Student: The target is an archaeal methylated-DNA--protein-cysteine methyltransferase: MASLRERLGSSMEVGIRAITTPLGRMIVAASEEGVCRLEWSGEPENESMVGRHHVKTAKEWVKAFFQKRKAPVPVLDIGSLTAFQRKVLGTLPEVAPFGEVISYGNLALAAGYENSSRAVGSVMAGNPWALLIPCHRVVRRDGALGNYSGCNGSETKAWLLKHEGRKLELDLRLAR

The starting nanobody is: EVQLVESGGGLVQAGGSLRLSCVASGITIEDDYIAWYRQPPGNERDWVATIFRDWTFYADSVKGRFTVSRDNAKNTLYLQMNSLEPEDTATYYCWDFDNDIWGQGTLVTVSS

Tutor: Every structure and binding outcome here is a computer prediction, not a measurement.

Student: Numbering sequentially along each chain, what does p.Thr50Phe do in the binder's CDR2?

Tutor: Thr50 rests against target Pro22 and hydrogen-bonds to its backbone. The replacement is predicted to diminish binding. Phenylalanine touches target Pro22, Leu23 and Trp159, but the extra packing apparently cannot repay the lost hydrogen bond.

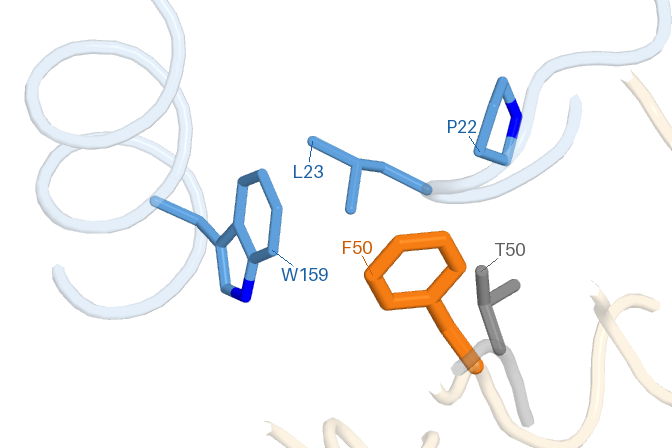
Binder p.Thr50Phe beside target Pro22, Leu23 and Trp159, with the old side chain gray, the new one orange and target residues blue. Here and below, any dashes link polar atoms that lie close in one sampled model; the discussion ignores those that don't recur across predictions.

Student: What about p.Thr50Asn at the same spot?

Tutor: This again replaces the hydroxyl bonded to target Pro22, and it is predicted to be severely damaging. No reliable bound arrangement emerges. Asparagine can donate hydrogen bonds too, so the site probably depends on threonine's particular reach and shape.

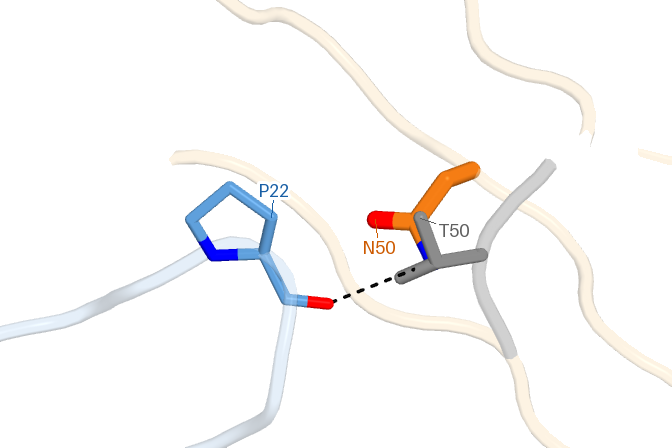
Binder p.Thr50Asn near target Pro22.

Student: And p.Phe57Ser, also in CDR2?

Tutor: Phe57 lies against target Leu23, Asn152, Glu155 and Thr156. This candidate is a much poorer predicted binder. Serine touches only target Trp159, and is probably too small and polar to cover the patch.

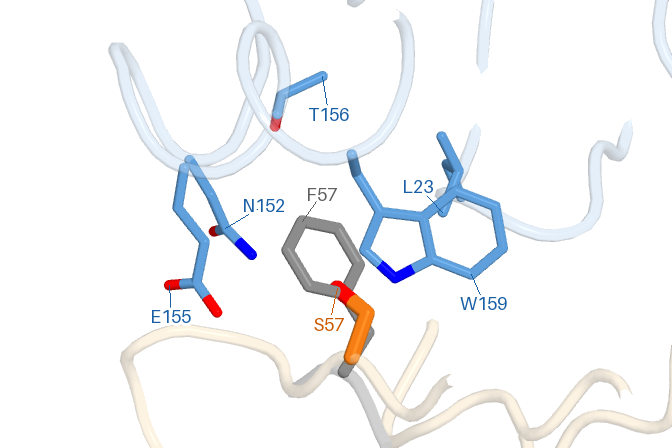
Binder p.Phe57Ser with target Leu23, Asn152, Glu155, Thr156 and Trp159.

Student: How does p.Tyr33Arg/p.Trp95Phe/p.Phe97Tyr fare?

Tutor: Tyr33 in CDR1 contacts target Pro22, Trp159 and His163, hydrogen-bonding to the histidine. In CDR3, Trp95 covers target Thr20, Thr21 and Pro22, while Phe97 meets target Pro22, Lys63, Phe66 and Gln67. The combination is predicted to diminish binding sharply, and the binder cannot be placed with confidence. Disturbing three rings around target Pro22 may be too much, but no single replacement can be blamed.

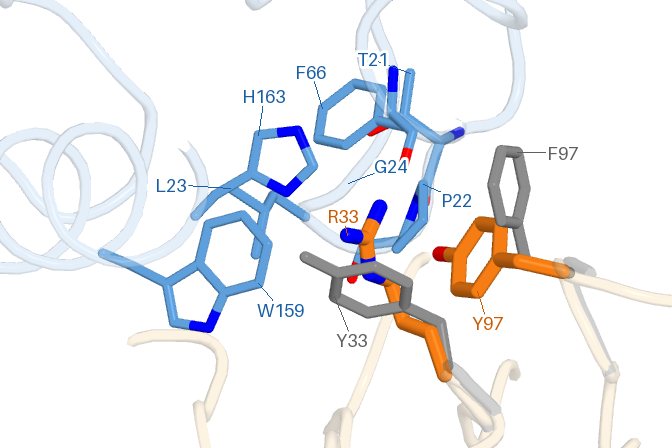
Binder p.Tyr33Arg and p.Phe97Tyr, laid onto the earlier design's pose, with target Thr21, Pro22, Leu23, Gly24, Phe66, Trp159 and His163.

Student: What happens with p.Tyr33Val/p.Phe57Leu/p.Tyr58Val?

Tutor: Tyr33 and Phe57 start with the contacts just described, and Tyr58 in CDR2 hydrogen-bonds through its backbone to target Asn152. The set is predicted to be tolerated, with no clear gain, so the starting design remains the current lead. Val33 keeps target Pro22 and Trp159 but loses His163. Leu57 touches target Asn152, Glu155, Thr156 and Trp159, Val58 retains the backbone bond, and binder Thr50 picks up target Leu23. Smaller hydrophobic side chains seem workable, though gains and losses could be cancelling.

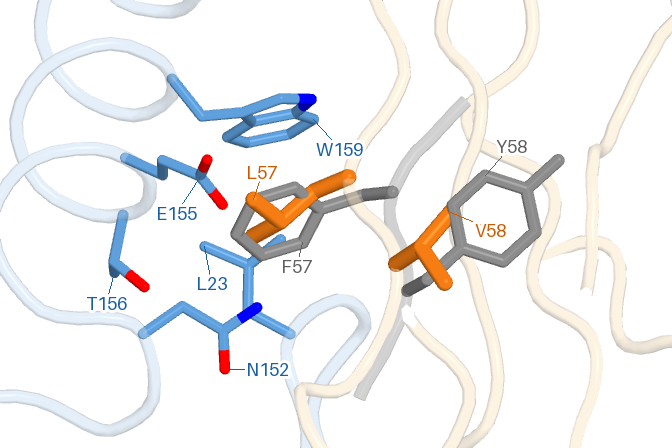
Binder p.Phe57Leu and p.Tyr58Val with target Leu23, Asn152, Glu155, Thr156 and Trp159.

Student: What does p.Phe52Tyr do?

Tutor: Phe52, in CDR2, has no consistent contact with the target. The replacement is predicted to boost binding, and this candidate becomes the current lead. Tyr52 settles against target Trp159, which plausibly explains the gain, even though binder Asp60 now sits near the similarly charged target Glu155.

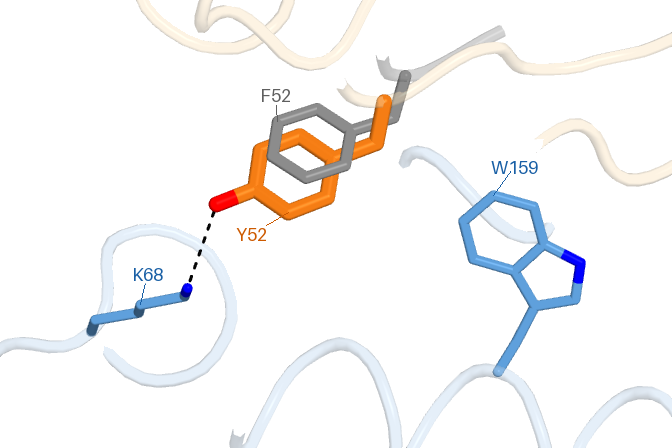
Binder p.Phe52Tyr with target Lys68 and Trp159.

Student: With Tyr52 in place, what about p.Tyr33Phe?

Tutor: In the current lead, Tyr33 touches target Pro22 and His163 and hydrogen-bonds to the latter. Removing its hydroxyl gives a poorer predicted binder. Phe33 contacts target Pro22 and Trp159 but not His163. Binder Trp47 also loses its bond to the target's Pro22 backbone, and binder Phe57 leaves target Glu155 and Thr156. Since valine was tolerated in a combination, the trouble may be keeping a bulky ring here without its polar anchor.

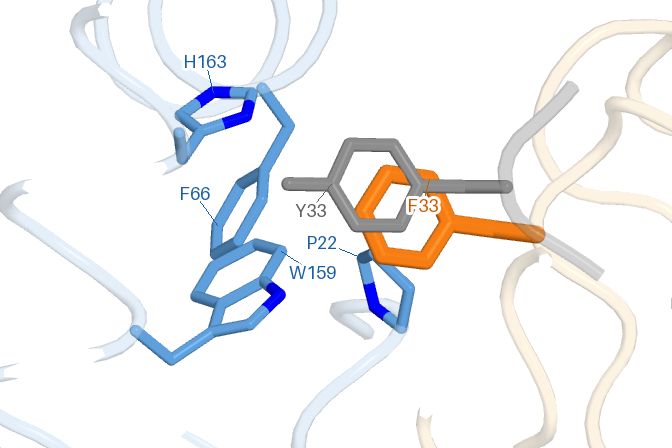
Binder p.Tyr33Phe with target Pro22, Phe66, Trp159 and His163.

Student: How about p.Thr50Pro/p.Tyr58Thr/p.Phe97Pro?

Tutor: Thr50 bonds to the backbone of target Pro22, Tyr58 bonds to target Asn152, and Phe97 lies against target Pro22, Lys63, Phe66 and Gln67. Together the replacements are predicted to be highly damaging, leaving no trustworthy model of the complex. The prolines remove a hydroxyl and an aromatic ring and may distort the binder's backbone, but the three effects cannot be separated.

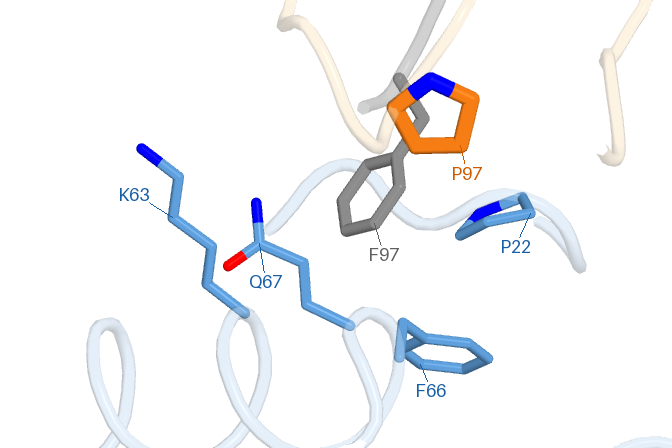
Binder p.Phe97Pro with target Pro22, Lys63, Phe66 and Gln67.

Student: And p.Thr50Ile?

Tutor: Thr50 offers target Pro22 both packing and a hydrogen bond, and isoleucine shares its branched shape. The replacement is predicted to diminish binding. Ile50 reaches target Pro22, Leu23 and Trp159 without making the bond. As with phenylalanine, more nonpolar contact seems a poor trade for a well-placed hydroxyl.

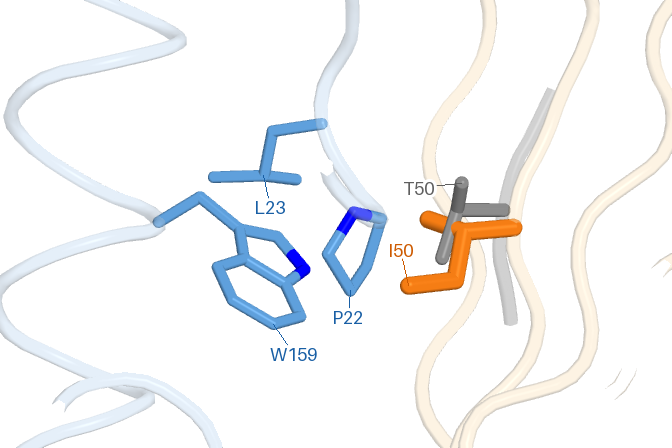
Binder p.Thr50Ile with target Pro22, Leu23 and Trp159.

Student: What comes of p.Phe57His?

Tutor: Phe57 now contacts target Leu23, Asn152, Glu155, Thr156 and Trp159. Histidine is predicted to be damaging. It keeps target Glu155 and Trp159 and hydrogen-bonds to Thr156, and binder Asp60 is no longer close to target Glu155. However, binder Trp47 loses its bond to target Pro22. Taken with serine, this suggests that polar side chains suit position 57 poorly.

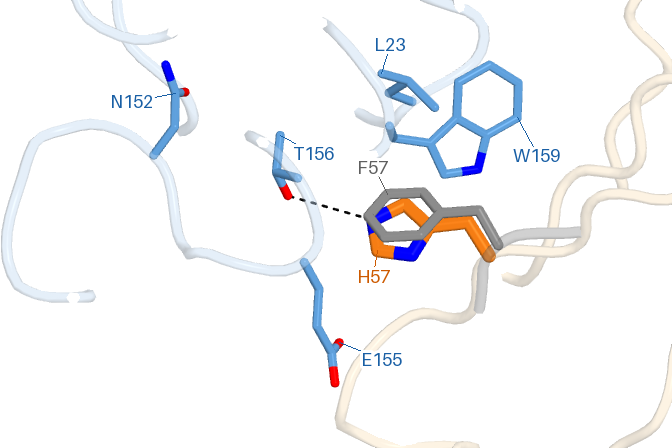
Binder p.Phe57His with target Leu23, Asn152, Glu155, Thr156 and Trp159.

Student: And p.Phe57Leu on its own?

Tutor: It replaces the same ring, which spans target Leu23 and the surface around Thr156. Leucine is predicted to be advantageous, and joins Tyr52 in the current lead. Leu57 itself touches only target Glu155 and Trp159. But binder Tyr33 gains a hydrogen bond to target Trp159, binder Thr50 gains packing on target Leu23 and Trp159, and binder Asp60 no longer sits near target Glu155. A more compact hydrophobic residue may let its neighbors fit more closely.

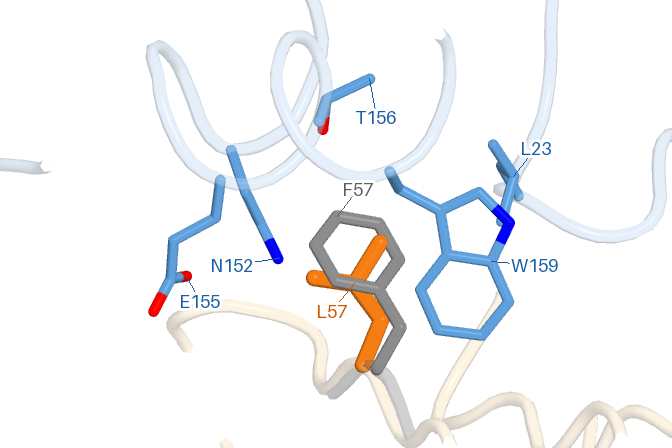
Binder p.Phe57Leu with target Leu23, Asn152, Glu155, Thr156 and Trp159.

Student: What does p.Tyr33Ile/p.Tyr52Glu/p.Trp55Asn do from there?

Tutor: Tyr33 now touches target Pro22, Phe66, Trp159 and His163, hydrogen-bonding to the last two. Tyr52 leans on target Trp159, and Trp55 in CDR2 on target Trp159 and Lys162. This candidate is a better predicted binder, and all three replacements enter the current lead.

Ile33 keeps target Pro22 and Phe66. Glu52 forms a salt bridge with target Lys68, and both touches and hydrogen-bonds to target His163. Asn55 still contacts target Trp159 and Lys162, adding hydrogen bonds to Trp159 that involve both chains' backbones. Binder Leu57 regains target Leu23 and Thr156, binder Thr50 loses target Trp159, and binder Arg53 is no longer near the positive target Lys68. Glutamate may take over tyrosine's bond to the histidine while improving the charge match, but the credit belongs to the set.

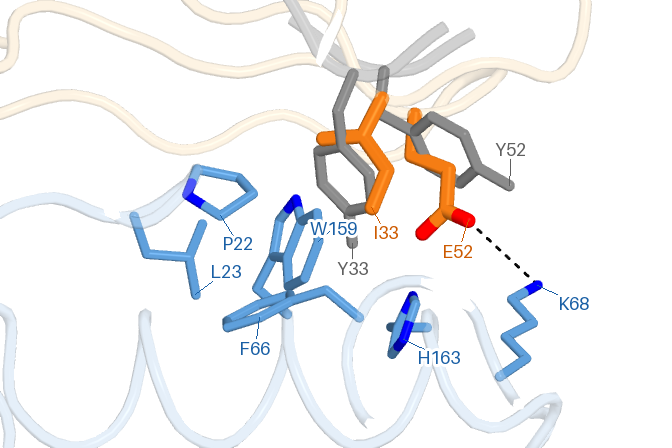
Binder p.Tyr33Ile and p.Tyr52Glu with target Pro22, Leu23, Phe66, Lys68, Trp159 and His163.

Student: What if p.Asn55Trp restores the tryptophan?

Tutor: Asn55 touches target Trp159 and Lys162 and has those hydrogen bonds to Trp159. The reversal is predicted to leave binding about the same, so the current lead keeps Asn55. Tryptophan touches both residues without the bonds, while binder Ile33 gains target Trp159 and binder Trp47 gains target Cys151. This suggests that the preceding gain owes more to positions 33 and 52.

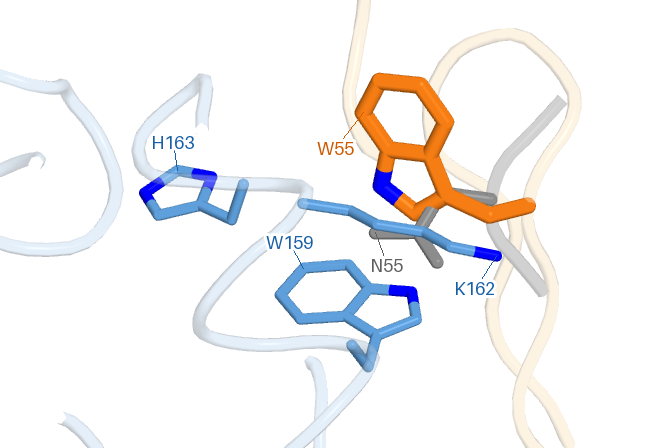
Binder p.Asn55Trp with target Trp159, Lys162 and His163.

Student: How does p.Tyr58Val fare alone?

Tutor: Tyr58 holds target Asn152 through a backbone hydrogen bond. Valine is predicted to be tolerated, without displacing the current lead. The bond survives, as suits an interaction that does not use the binder's side chain. Binder Asp60 meets target Asn152 and nears Glu155, and binder Leu57 loses target Leu23, with little net effect.

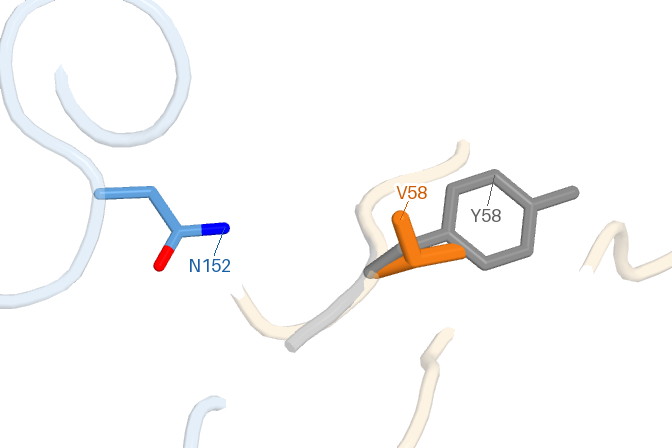
Binder p.Tyr58Val beside target Asn152.

Student: What about p.Trp95Tyr?

Tutor: Trp95 spreads across target Thr20, Thr21 and Pro22. The result is a poorer predicted binder. Tyrosine only grazes target Thr20, so tryptophan's broad double ring is probably needed to cover this stretch.

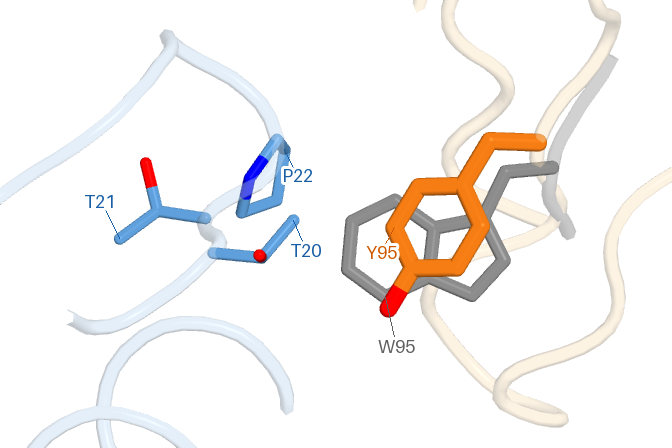
Binder p.Trp95Tyr with target Thr20, Thr21 and Pro22.

Student: And p.Tyr58His?

Tutor: Tyr58's contact is again its backbone bond to target Asn152. Predicted binding is essentially unchanged, and the current lead keeps tyrosine. His58 makes the same bond, further suggesting that this side chain matters little.

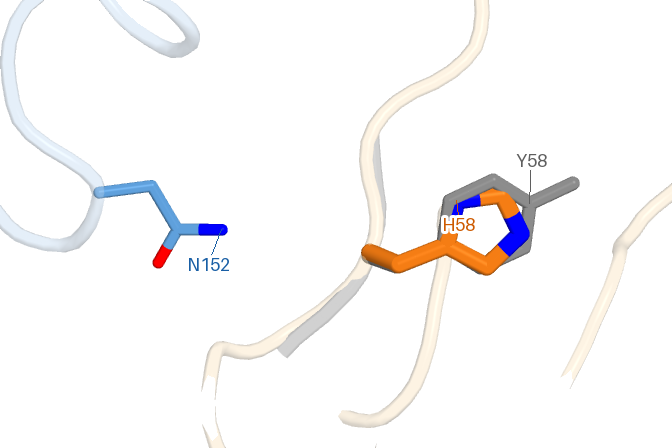
Binder p.Tyr58His beside target Asn152.

Student: Which design comes out best overall?

Tutor: The one carrying p.Tyr33Ile/p.Phe52Glu/p.Trp55Asn/p.Phe57Leu relative to the start. It is a far better predicted binder than the starting design, and its interface is modelled with confidence.

Its sequence is: EVQLVESGGGLVQAGGSLRLSCVASGITIEDDIIAWYRQPPGNERDWVATIERDNTLYADSVKGRFTVSRDNAKNTLYLQMNSLEPEDTATYYCWDFDNDIWGQGTLVTVSS

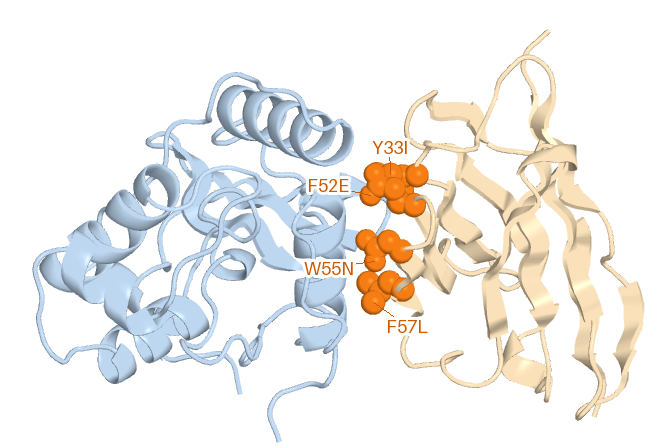
The whole final complex, with the target pale blue, the binder pale orange and side chains that differ from the start as orange spheres.

Student: So what does this target want from a binder?

Tutor: The predictions favor a close wrap around the target's Pro22 loop, with binder Thr50 bonding to its backbone and binder Trp95 covering target Thr20 through Pro22. Binder Phe97 extends that wrap to target Phe66, though it is never changed alone. The binder's framework contributes too, untested by replacement: Tyr37, Trp47 and Trp102 contact target residues between Thr20 and Gly24, Glu44 pairs with target Arg25, and binder Lys63 pairs with target Glu155.

Toward the target's Trp159 helix, they favor hydrophobic leucine at binder position 57, and Ile33 together with an acidic Glu52 facing target Lys68 and His163. Binder position 55 accepts asparagine or tryptophan, and position 58 accepts several side chains that keep its backbone bond. They argue against replacing Thr50, shrinking Trp95, putting serine or histidine at 57, or simply removing the hydroxyl from a tyrosine at 33.